Engineer: How does an antibody grip a site that is part helix and part loop, where greasy side chains lie among charges and exposed backbone? The target is a LuxR family transcriptional regulator from Streptomyces, and the binder is an antibody Fv.

Target sequence: MSETETPYAAPARAPGGPHWKPALGRVGRLTPREQETFLLLAEGLSNESMAQRLHVTERTVRAHVAAVMEKLELSSRLAVCLASYAFATEGIPRPV

Starting Fv: VH: QITLKESGPTLVKPTQTLTLTCTVSGFSLTVWFVHWIRQPPGKALEWLGVISHTGKTVYNAAFMSRLTITKDNSKNQVVLTMNNMDPVDTATYYCARSDYEPRGMDYWGQGTLVTVSS VL: DIQMTQSPSSLSASVGDRVTITCKASQDISNYLAWYQQKPGKAPKLLIYDATNRETGVPDRFSGSGYGTDFTFTISSLQPEDIATYFCQQLYSFPFTFGQGTKLEIK

Folding the sequences together gives this model.
Amino acid sequence: MSETETPYAAPARAPGGPHWKPALGRVGRLTPREQETFLLLAEGLSNESMAQRLHVTERTVRAHVAAVMEKLELSSRLAVCLASYAFATEGIPRPV
Amino acid sequence: QITLKESGPTLVKPTQTLTLTCTVSGFSLTVWFVHWIRQPPGKALEWLGVISHTGKTVYNAAFMSRLTITKDNSKNQVVLTMNNMDPVDTATYYCARSDYEPRGMDYWGQGTLVTVSS
Amino acid sequence: DIQMTQSPSSLSASVGDRVTITCKASQDISNYLAWYQQKPGKAPKLLIYDATNRETGVPDRFSGSGYGTDFTFTISSLQPEDIATYFCQQLYSFPFTFGQGTKLEIK
């Protein structure tokens, strides 16, 4: 009696780290205004503080954050903030 | 409209330093990478190096000892400096952009021919 | 450094022909391969990225396939404006090396 153990299906994908990391390759989809908002999210500011820094209304900031989340394919503000911080601090992402 | 344009001298004597400036428009150097590539007449393209959105650089080891890439984000400029030029360095020099994870260079400058001769 | 070897070096074909160019990497590069078109006196133009994806605005007669070390670029029906030199480039690891090119001419 032998039971054939199913071998591990080799992961078809190499996990590259956090779920938000692939979003770093999508930053080019953002408009210039959305890029400003995205980069500023790394500072951990409230929408009110961001609106003051960008010289726009809070409503405008909320619209930009929503557009950023949609284009980066991220479902939370926290994930976007983490992606923004990593984008601002990482250099060249490819192993050599 | 996205553009890159190389400018600088077209004739350089052996041993001199080449400085080329890539002026970009229509995109931010705080988001996009800029690469330098050259093409000797009738030969294959050679990748020289890249400067990232944060200013980090990677150079082709073959040129590393005499190559420097810098940028000024506010001026939309990326600068290539190559010391100790030799006639074999005669080529058309291009700057080109890529995103954060390079999958190809989607926009290129028109290129500038640099001739190195006595 | 990863070497990229293209075949053939040159090719002559008639309008309407199917054209195939290959590119071989000296090691596994996954799908990190781009194809470019370069017309005389001009900068390269990106046609295909990630081995198989057409860049925006590139006609659907251009296609790419392959994974790992062996890659193929195809023009399904050659047009007169397709006369150019075609290059592959690996973007797997630095330095991002190019193939030596394939010069395509009309018969």

Analyst: It has to cover nonpolar surface while finding partners for the polar groups it buries. Every structure and binding outcome here is computed rather than measured. Binder residues carry H: or L: for the heavy or light chain, and target residues have no prefix. Numbering runs sequentially along each chain.

Engineer: The first trial is H:His53→Asn + H:Pro102→Asp. In CDR-H2, H:His53 rests against Phe87 and hydrogen-bonds to its backbone. In CDR-H3, the backbone of H:Pro102 bonds to Arg94. If we swap these in, does the binder hold on any differently?

Analyst: Yes, it is predicted to lose some hold. No reliable bound arrangement emerges, and the effects of the two mutations cannot be separated. The starting design remains the parent sequence, on which the next trial builds.

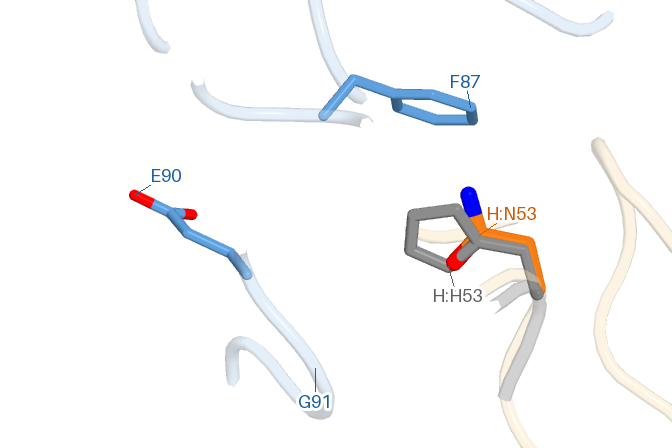
H:His53→Asn laid onto the parent's pose near Phe87, Glu90 and Gly91, with the old side chain gray, the new one orange and target residues blue. Here and below, any dashes link polar atoms that lie close in one sampled model; a bond that most other predictions lack is treated as absent in the text.

Engineer: H:Thr30, in CDR-H1, only grazes Leu39 and Phe87. Would H:Thr30→Lys + H:His53→Met, which also replaces the ring against Phe87, hurt how the binder sticks?

Analyst: Yes, it's predicted to hurt, so neither is kept. The variant's placement is uncertain. Methionine cannot reproduce histidine's hydrogen bond, which may matter, but the lysine could also contribute.

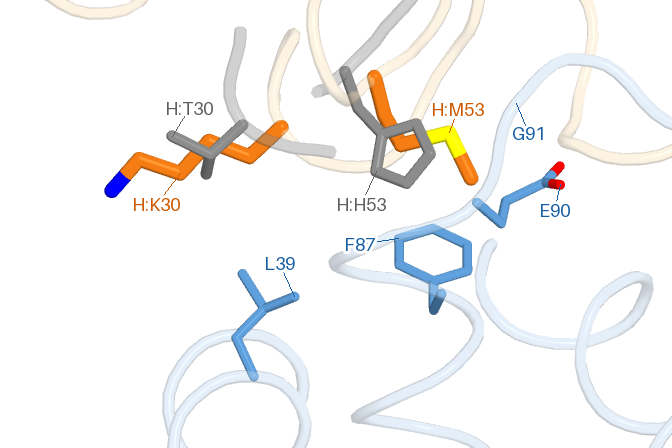
H:Thr30→Lys + H:His53→Met with Leu39, Phe87, Glu90 and Gly91.

Engineer: L:Tyr32 in CDR-L1 lies against Arg94, and L:Phe94 in CDR-L3 against Ile92. Rate L:Tyr32→Asp + L:Phe94→Tyr as a change to binding.

Analyst: Beneficial, most likely, with a large predicted gain, and both enter the parent sequence. The pose shifts, and L:Asp32 forms salt bridges with Arg13 and Arg94. L:Tyr94 touches Ile92, Arg94 and Val96, while its backbone bonds to that of Pro95. H:Glu101 also gains a salt bridge to Arg94. Pairing acids with arginines and covering more of the loop plausibly both help, though neither mutation can take the credit alone.

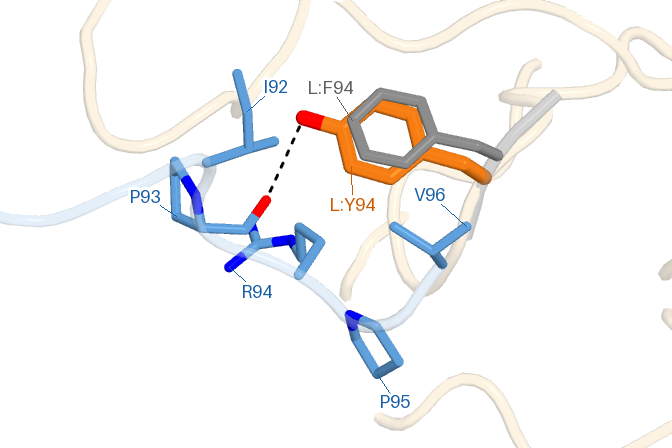
L:Phe94→Tyr beside the target loop from Ile92 to Val96.

Engineer: H:His53→Trp alone enlarges the ring that contacts Phe87 and bonds to its backbone. Is this variant worse at binding than the parent sequence?

Analyst: Yes, it is predicted to be far worse, with no dependable binding geometry. Tryptophan is aromatic and can donate a hydrogen bond, so its bulk or the position of its donor is the likely problem.

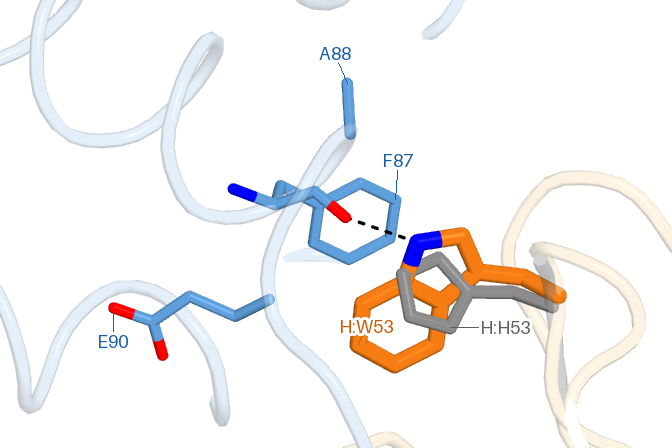
H:His53→Trp near Phe87, Ala88 and Glu90.

Engineer: L:Tyr94 lies along Ile92, Arg94 and Val96. Does L:Tyr94→Glu weaken or strengthen binding?

Analyst: It weakens predicted binding sharply, and the complex is no longer well defined. An acid near Arg94 might look attractive, but glutamate probably cannot replace the broad ring surface against the loop's nonpolar side chains.

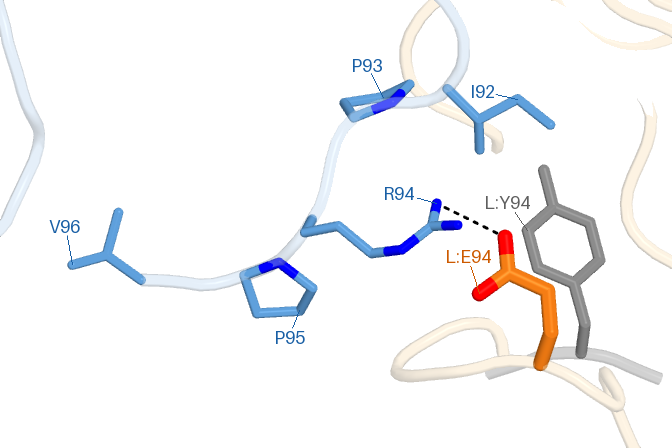
L:Tyr94→Glu with Ile92, Arg94 and Val96.

Engineer: H:Tyr100 in CDR-H3 nestles among Leu24, Phe87 and Pro93 and hydrogen-bonds to Glu90. If we swap in H:Tyr100→Lys, does the hold change?

Analyst: Yes, the modelled hold is much poorer, with no clear docking position. Lysine could in principle pair with Glu90, but it likely leaves the hydrophobic cluster poorly filled and puts a charge there.

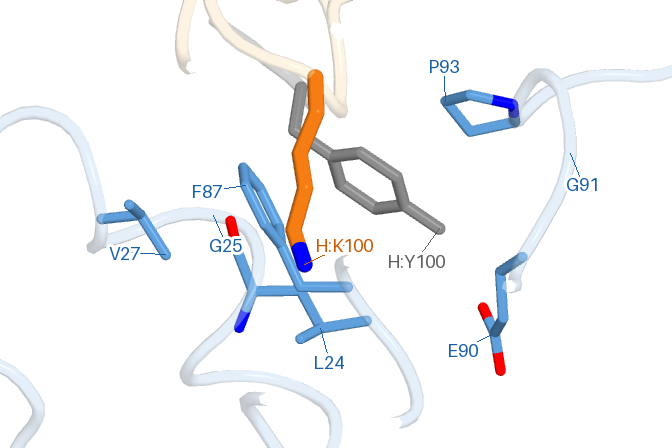
H:Tyr100→Lys laid onto the parent's pose among Leu24, Phe87, Glu90 and Pro93.

Engineer: H:Val31 in CDR-H1 touches Val27 and Gln35, while L:Phe96 in CDR-L3 leans on Arg94. Would H:Val31→Lys + L:Phe96→Glu hurt?

Analyst: Yes, it's predicted to hurt badly. There are no trustworthy new contacts to read. Both mutations trade a nonpolar contact for a charge that is costly to bury, so either could be responsible.

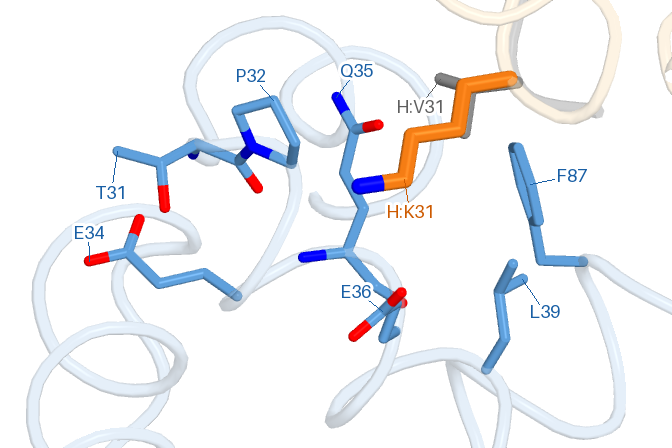
H:Val31→Lys laid onto the parent's pose near Glu34, Gln35, Glu36 and Phe87.

Engineer: H:Pro102 touches Arg94 and bonds to it through the backbone, and L:Tyr94 still covers Ile92, Arg94 and Val96. Rate H:Pro102→Gly + L:Tyr94→Phe.

Analyst: Harmful, most likely: the computed loss is large and the binding mode unresolved. Glycine may loosen CDR-H3, and the missing tyrosine hydroxyl may matter too. The starting design does dock with L:Phe94, however, so that residue is not incompatible with the site.

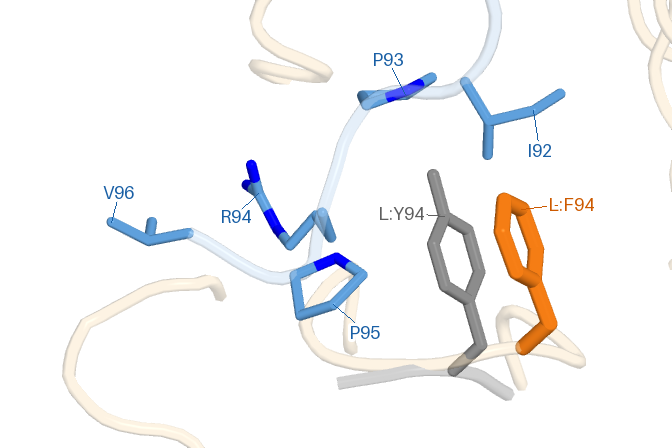
L:Tyr94→Phe alongside target residues Ile92 to Val96.

Engineer: H:Asp99 in CDR-H3 only brushes Gly25 and Gly28. Is H:Asp99→Asn worse at binding than the parent sequence?

Analyst: No, it is predicted to be about equivalent, and the parent sequence stays. The asparagine bonds to the Gly25 backbone, but the salt bridge from H:Glu101 to Arg13 and the contact of L:Ser30 with Ala12 disappear. Gain and losses may cancel.

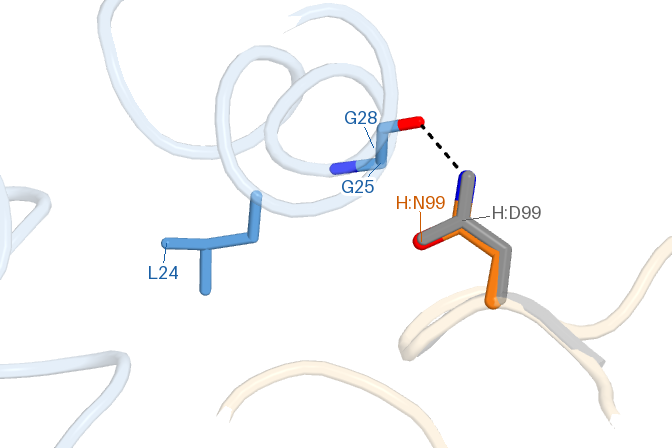
H:Asp99→Asn near Leu24, Gly25 and Gly28.

Engineer: H:Tyr100→Arg + L:Tyr94→Ala replaces the ring among Leu24, Phe87 and Pro93, and the ring along Ile92, Arg94 and Val96. Does that weaken or strengthen binding?

Analyst: It greatly weakens it in the prediction, leaving no convincing complex. Losing two aromatic surfaces is the likely cause, in line with the single mutations at these positions, though their shares are unknown.

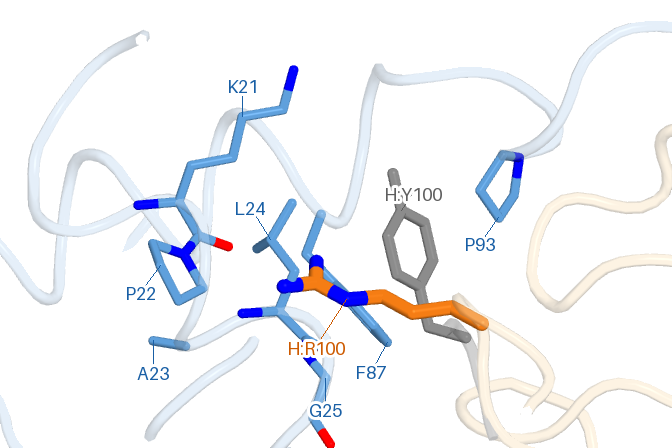
H:Tyr100→Arg laid onto the parent's pose near Leu24, Phe87 and Pro93.

Engineer: Return to H:Asp99, at the edge of Gly25 and Gly28. If we swap in H:Asp99→Ile, does the binder hold on differently?

Analyst: Yes, it is expected to lose much of its hold, and it cannot be placed reliably. Since asparagine is tolerated, charge is probably not the issue. A branched, nonpolar side chain may crowd the helix or distort CDR-H3.

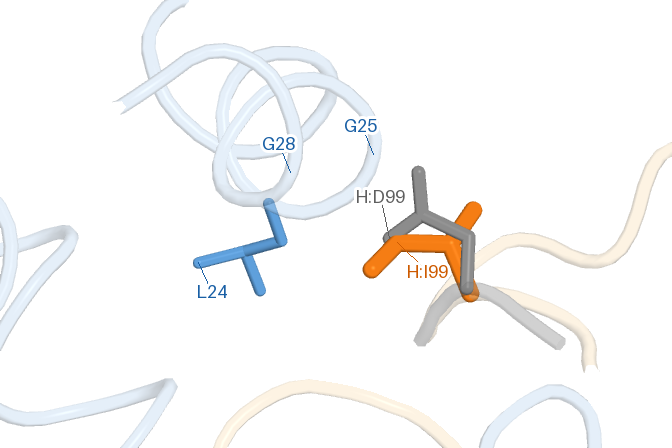
H:Asp99→Ile near Leu24, Gly25 and Gly28.

Engineer: H:His53→Leu + L:Tyr94→Ile puts aliphatic side chains where rings meet Phe87 and the loop around Arg94. Would that hurt how it sticks?

Analyst: Yes, it's predicted to hurt severely, with no settled orientation. Hydrophobicity alone seems insufficient at one or both positions, where a flat shape or a polar group may be needed.

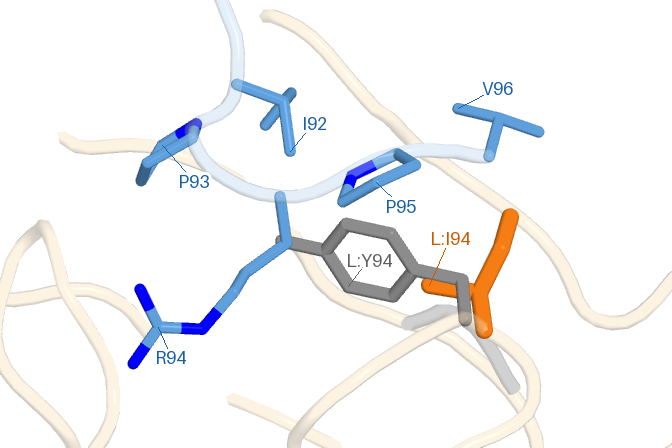
L:Tyr94→Ile laid onto the parent's pose beside Ile92, Arg94 and Val96.

Engineer: H:Thr30 skims Leu39 and Phe87, and H:Glu101 in CDR-H3 forms salt bridges with Arg13 and Arg94. Rate H:Thr30→Lys + H:Glu101→Tyr.

Analyst: Beneficial, according to the prediction, and both join the parent sequence. In a shifted pose, H:Tyr101 bonds to the Lys21 backbone and contacts Pro22, Leu24, Gly25, Pro93 and Val96. H:Ser52 gains a bond to the Gly91 backbone, while H:Pro102 lets go of Arg94. H:Lys30 hardly reaches Phe87. A ring spanning helix and loop may outweigh the lost salt bridges, but this pair does not isolate its effect.

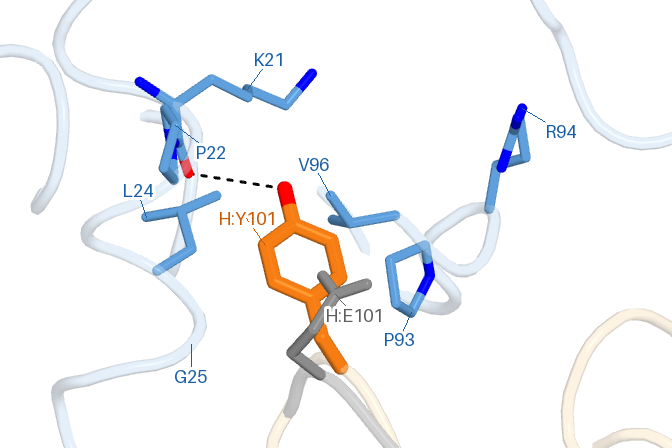
H:Glu101→Tyr among Lys21, Pro22, Leu24, Pro93 and Val96, with the old binder laid onto the new pose.

Engineer: H:Tyr101→Leu replaces that ring, with its bond to Lys21 and its contacts on helix and loop. Is this variant worse than the parent sequence?

Analyst: Yes, its computed binding is worse, so tyrosine stays. The pose moves, and leucine lies against only Gly25, with a bond from its backbone to Arg94. New hydrogen bonds elsewhere apparently fail to make up for tyrosine's reach and hydroxyl.

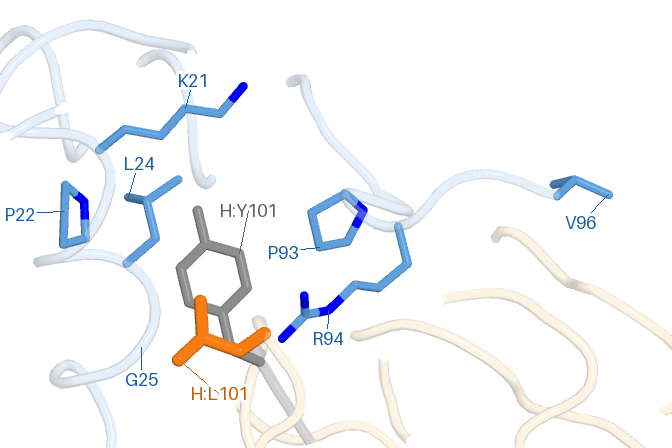
H:Tyr101→Leu with Lys21, Gly25, Pro93 and Arg94.

Engineer: H:Tyr100 still meets Leu24, Phe87, Pro93 and Glu90, whereas L:Asp28 in CDR-L1 has no consistent target partner. Does H:Tyr100→His + L:Asp28→Glu weaken or strengthen binding?

Analyst: It weakens modelled binding by a wide margin, and no credible pose remains. I suspect the smaller, more polar histidine fills the hydrophobic cluster poorly, although the light-chain mutation cannot be excluded.

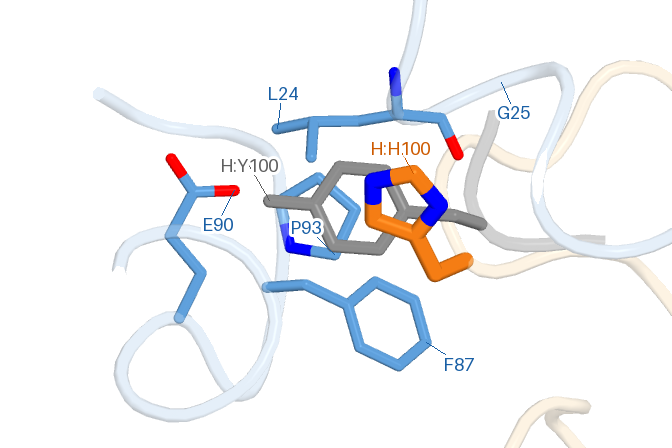
H:Tyr100→His among Leu24, Phe87, Glu90 and Pro93.

Engineer: H:Pro102 now makes no lasting contact with the target. If we swap in H:Pro102→Asp alone, does the hold change?

Analyst: Yes, it is predicted to hold on better, and this becomes the parent sequence. The aspartate forms a salt bridge with Arg94, the likely source of the gain. As the pose adjusts, H:Arg103 bonds to the Gly25 backbone and H:Tyr100 reaches Ile92, which H:Ser52 and L:Tyr94 release. The same mutation belongs to the losing pair in the first trial, so its companion there, or the different parent, may mask its value.

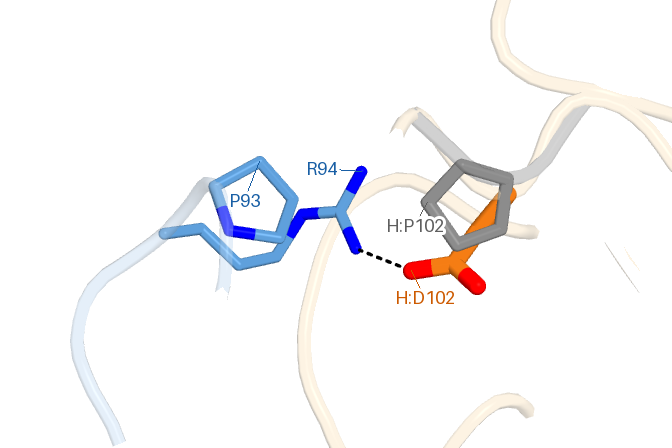
H:Pro102→Asp beside Pro93 and Arg94, with the old binder laid onto the new pose.

Engineer: H:Thr54 in CDR-H2 sits against Gly91. Would H:Thr54→Gln hurt how the binder sticks?

Analyst: Yes, it's predicted to hurt, so threonine stays. Glutamine bonds to the backbones of Phe87, Ala88 and Gly91, and L:Asp32 regains a salt bridge to Arg94. Meanwhile H:Ser52 loses its bond to Gly91, H:His53 its contact there, and H:Tyr100 its contact with Ile92. This mixed exchange doesn't clearly explain the decline.

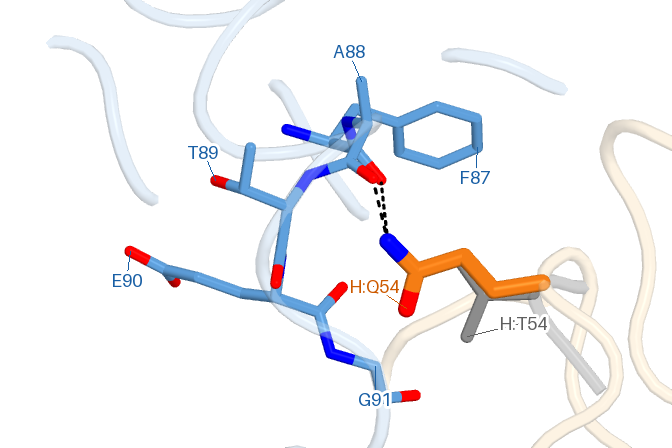
H:Thr54→Gln beside target residues Phe87 to Gly91.

Engineer: Which design comes out best overall?

Analyst: The one carrying H:Thr30→Lys + H:Glu101→Tyr + H:Pro102→Asp + L:Tyr32→Asp + L:Phe94→Tyr. It is predicted to bind far better than the start, with a confidently modelled interface.

Final Fv: VH: QITLKESGPTLVKPTQTLTLTCTVSGFSLKVWFVHWIRQPPGKALEWLGVISHTGKTVYNAAFMSRLTITKDNSKNQVVLTMNNMDPVDTATYYCARSDYYDRGMDYWGQGTLVTVSS VL: DIQMTQSPSSLSASVGDRVTITCKASQDISNDLAWYQQKPGKAPKLLIYDATNRETGVPDRFSGSGYGTDFTFTISSLQPEDIATYFCQQLYSYPFTFGQGTKLEIK

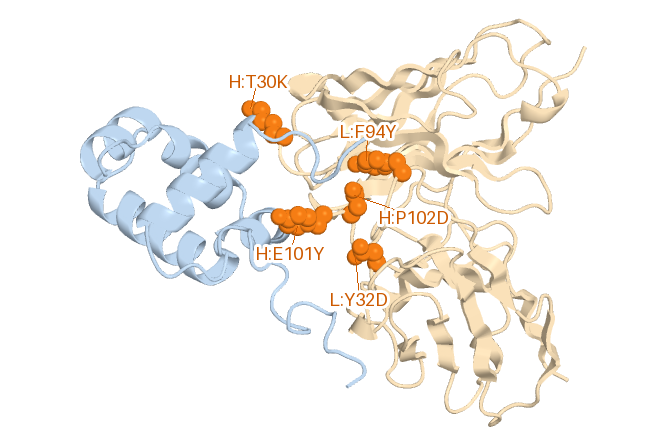
The whole final complex, with the target pale blue, the binder pale orange and side chains that differ from the start as orange spheres.

Engineer: So what does this target want from a binder?

Analyst: The predictions favor aromatic rings where its helices meet its loop. H:Tyr100 covers Leu24, Phe87, Ile92 and Pro93, while H:Tyr101 spans from Pro22 across to Pro93 and bonds to the Lys21 backbone. H:Val31, H:Trp32, H:Phe33 and H:Val58 supply nonpolar contacts around them.

They also favor surrounding Arg94 with an acid at H:102, the rings of L:Tyr94 and L:Phe96, and backbone hydrogen bonds from L:Leu91 and L:Tyr92. L:Asp32 arrives with the largest predicted gain, although its salt bridges are absent from the final model. Near Phe87 and Gly91, histidine at H:53 and threonine at H:54 are preferred among the variants tried, and H:99 suits a small polar residue, aspartate or asparagine.

The predictions argue against replacing H:Tyr100 or L:Tyr94 with charged side chains, enlarging H:53 to tryptophan, or putting isoleucine at H:99. Added hydrogen bonds are not enough by themselves to improve computed binding, so each needs weighing against the contacts it displaces.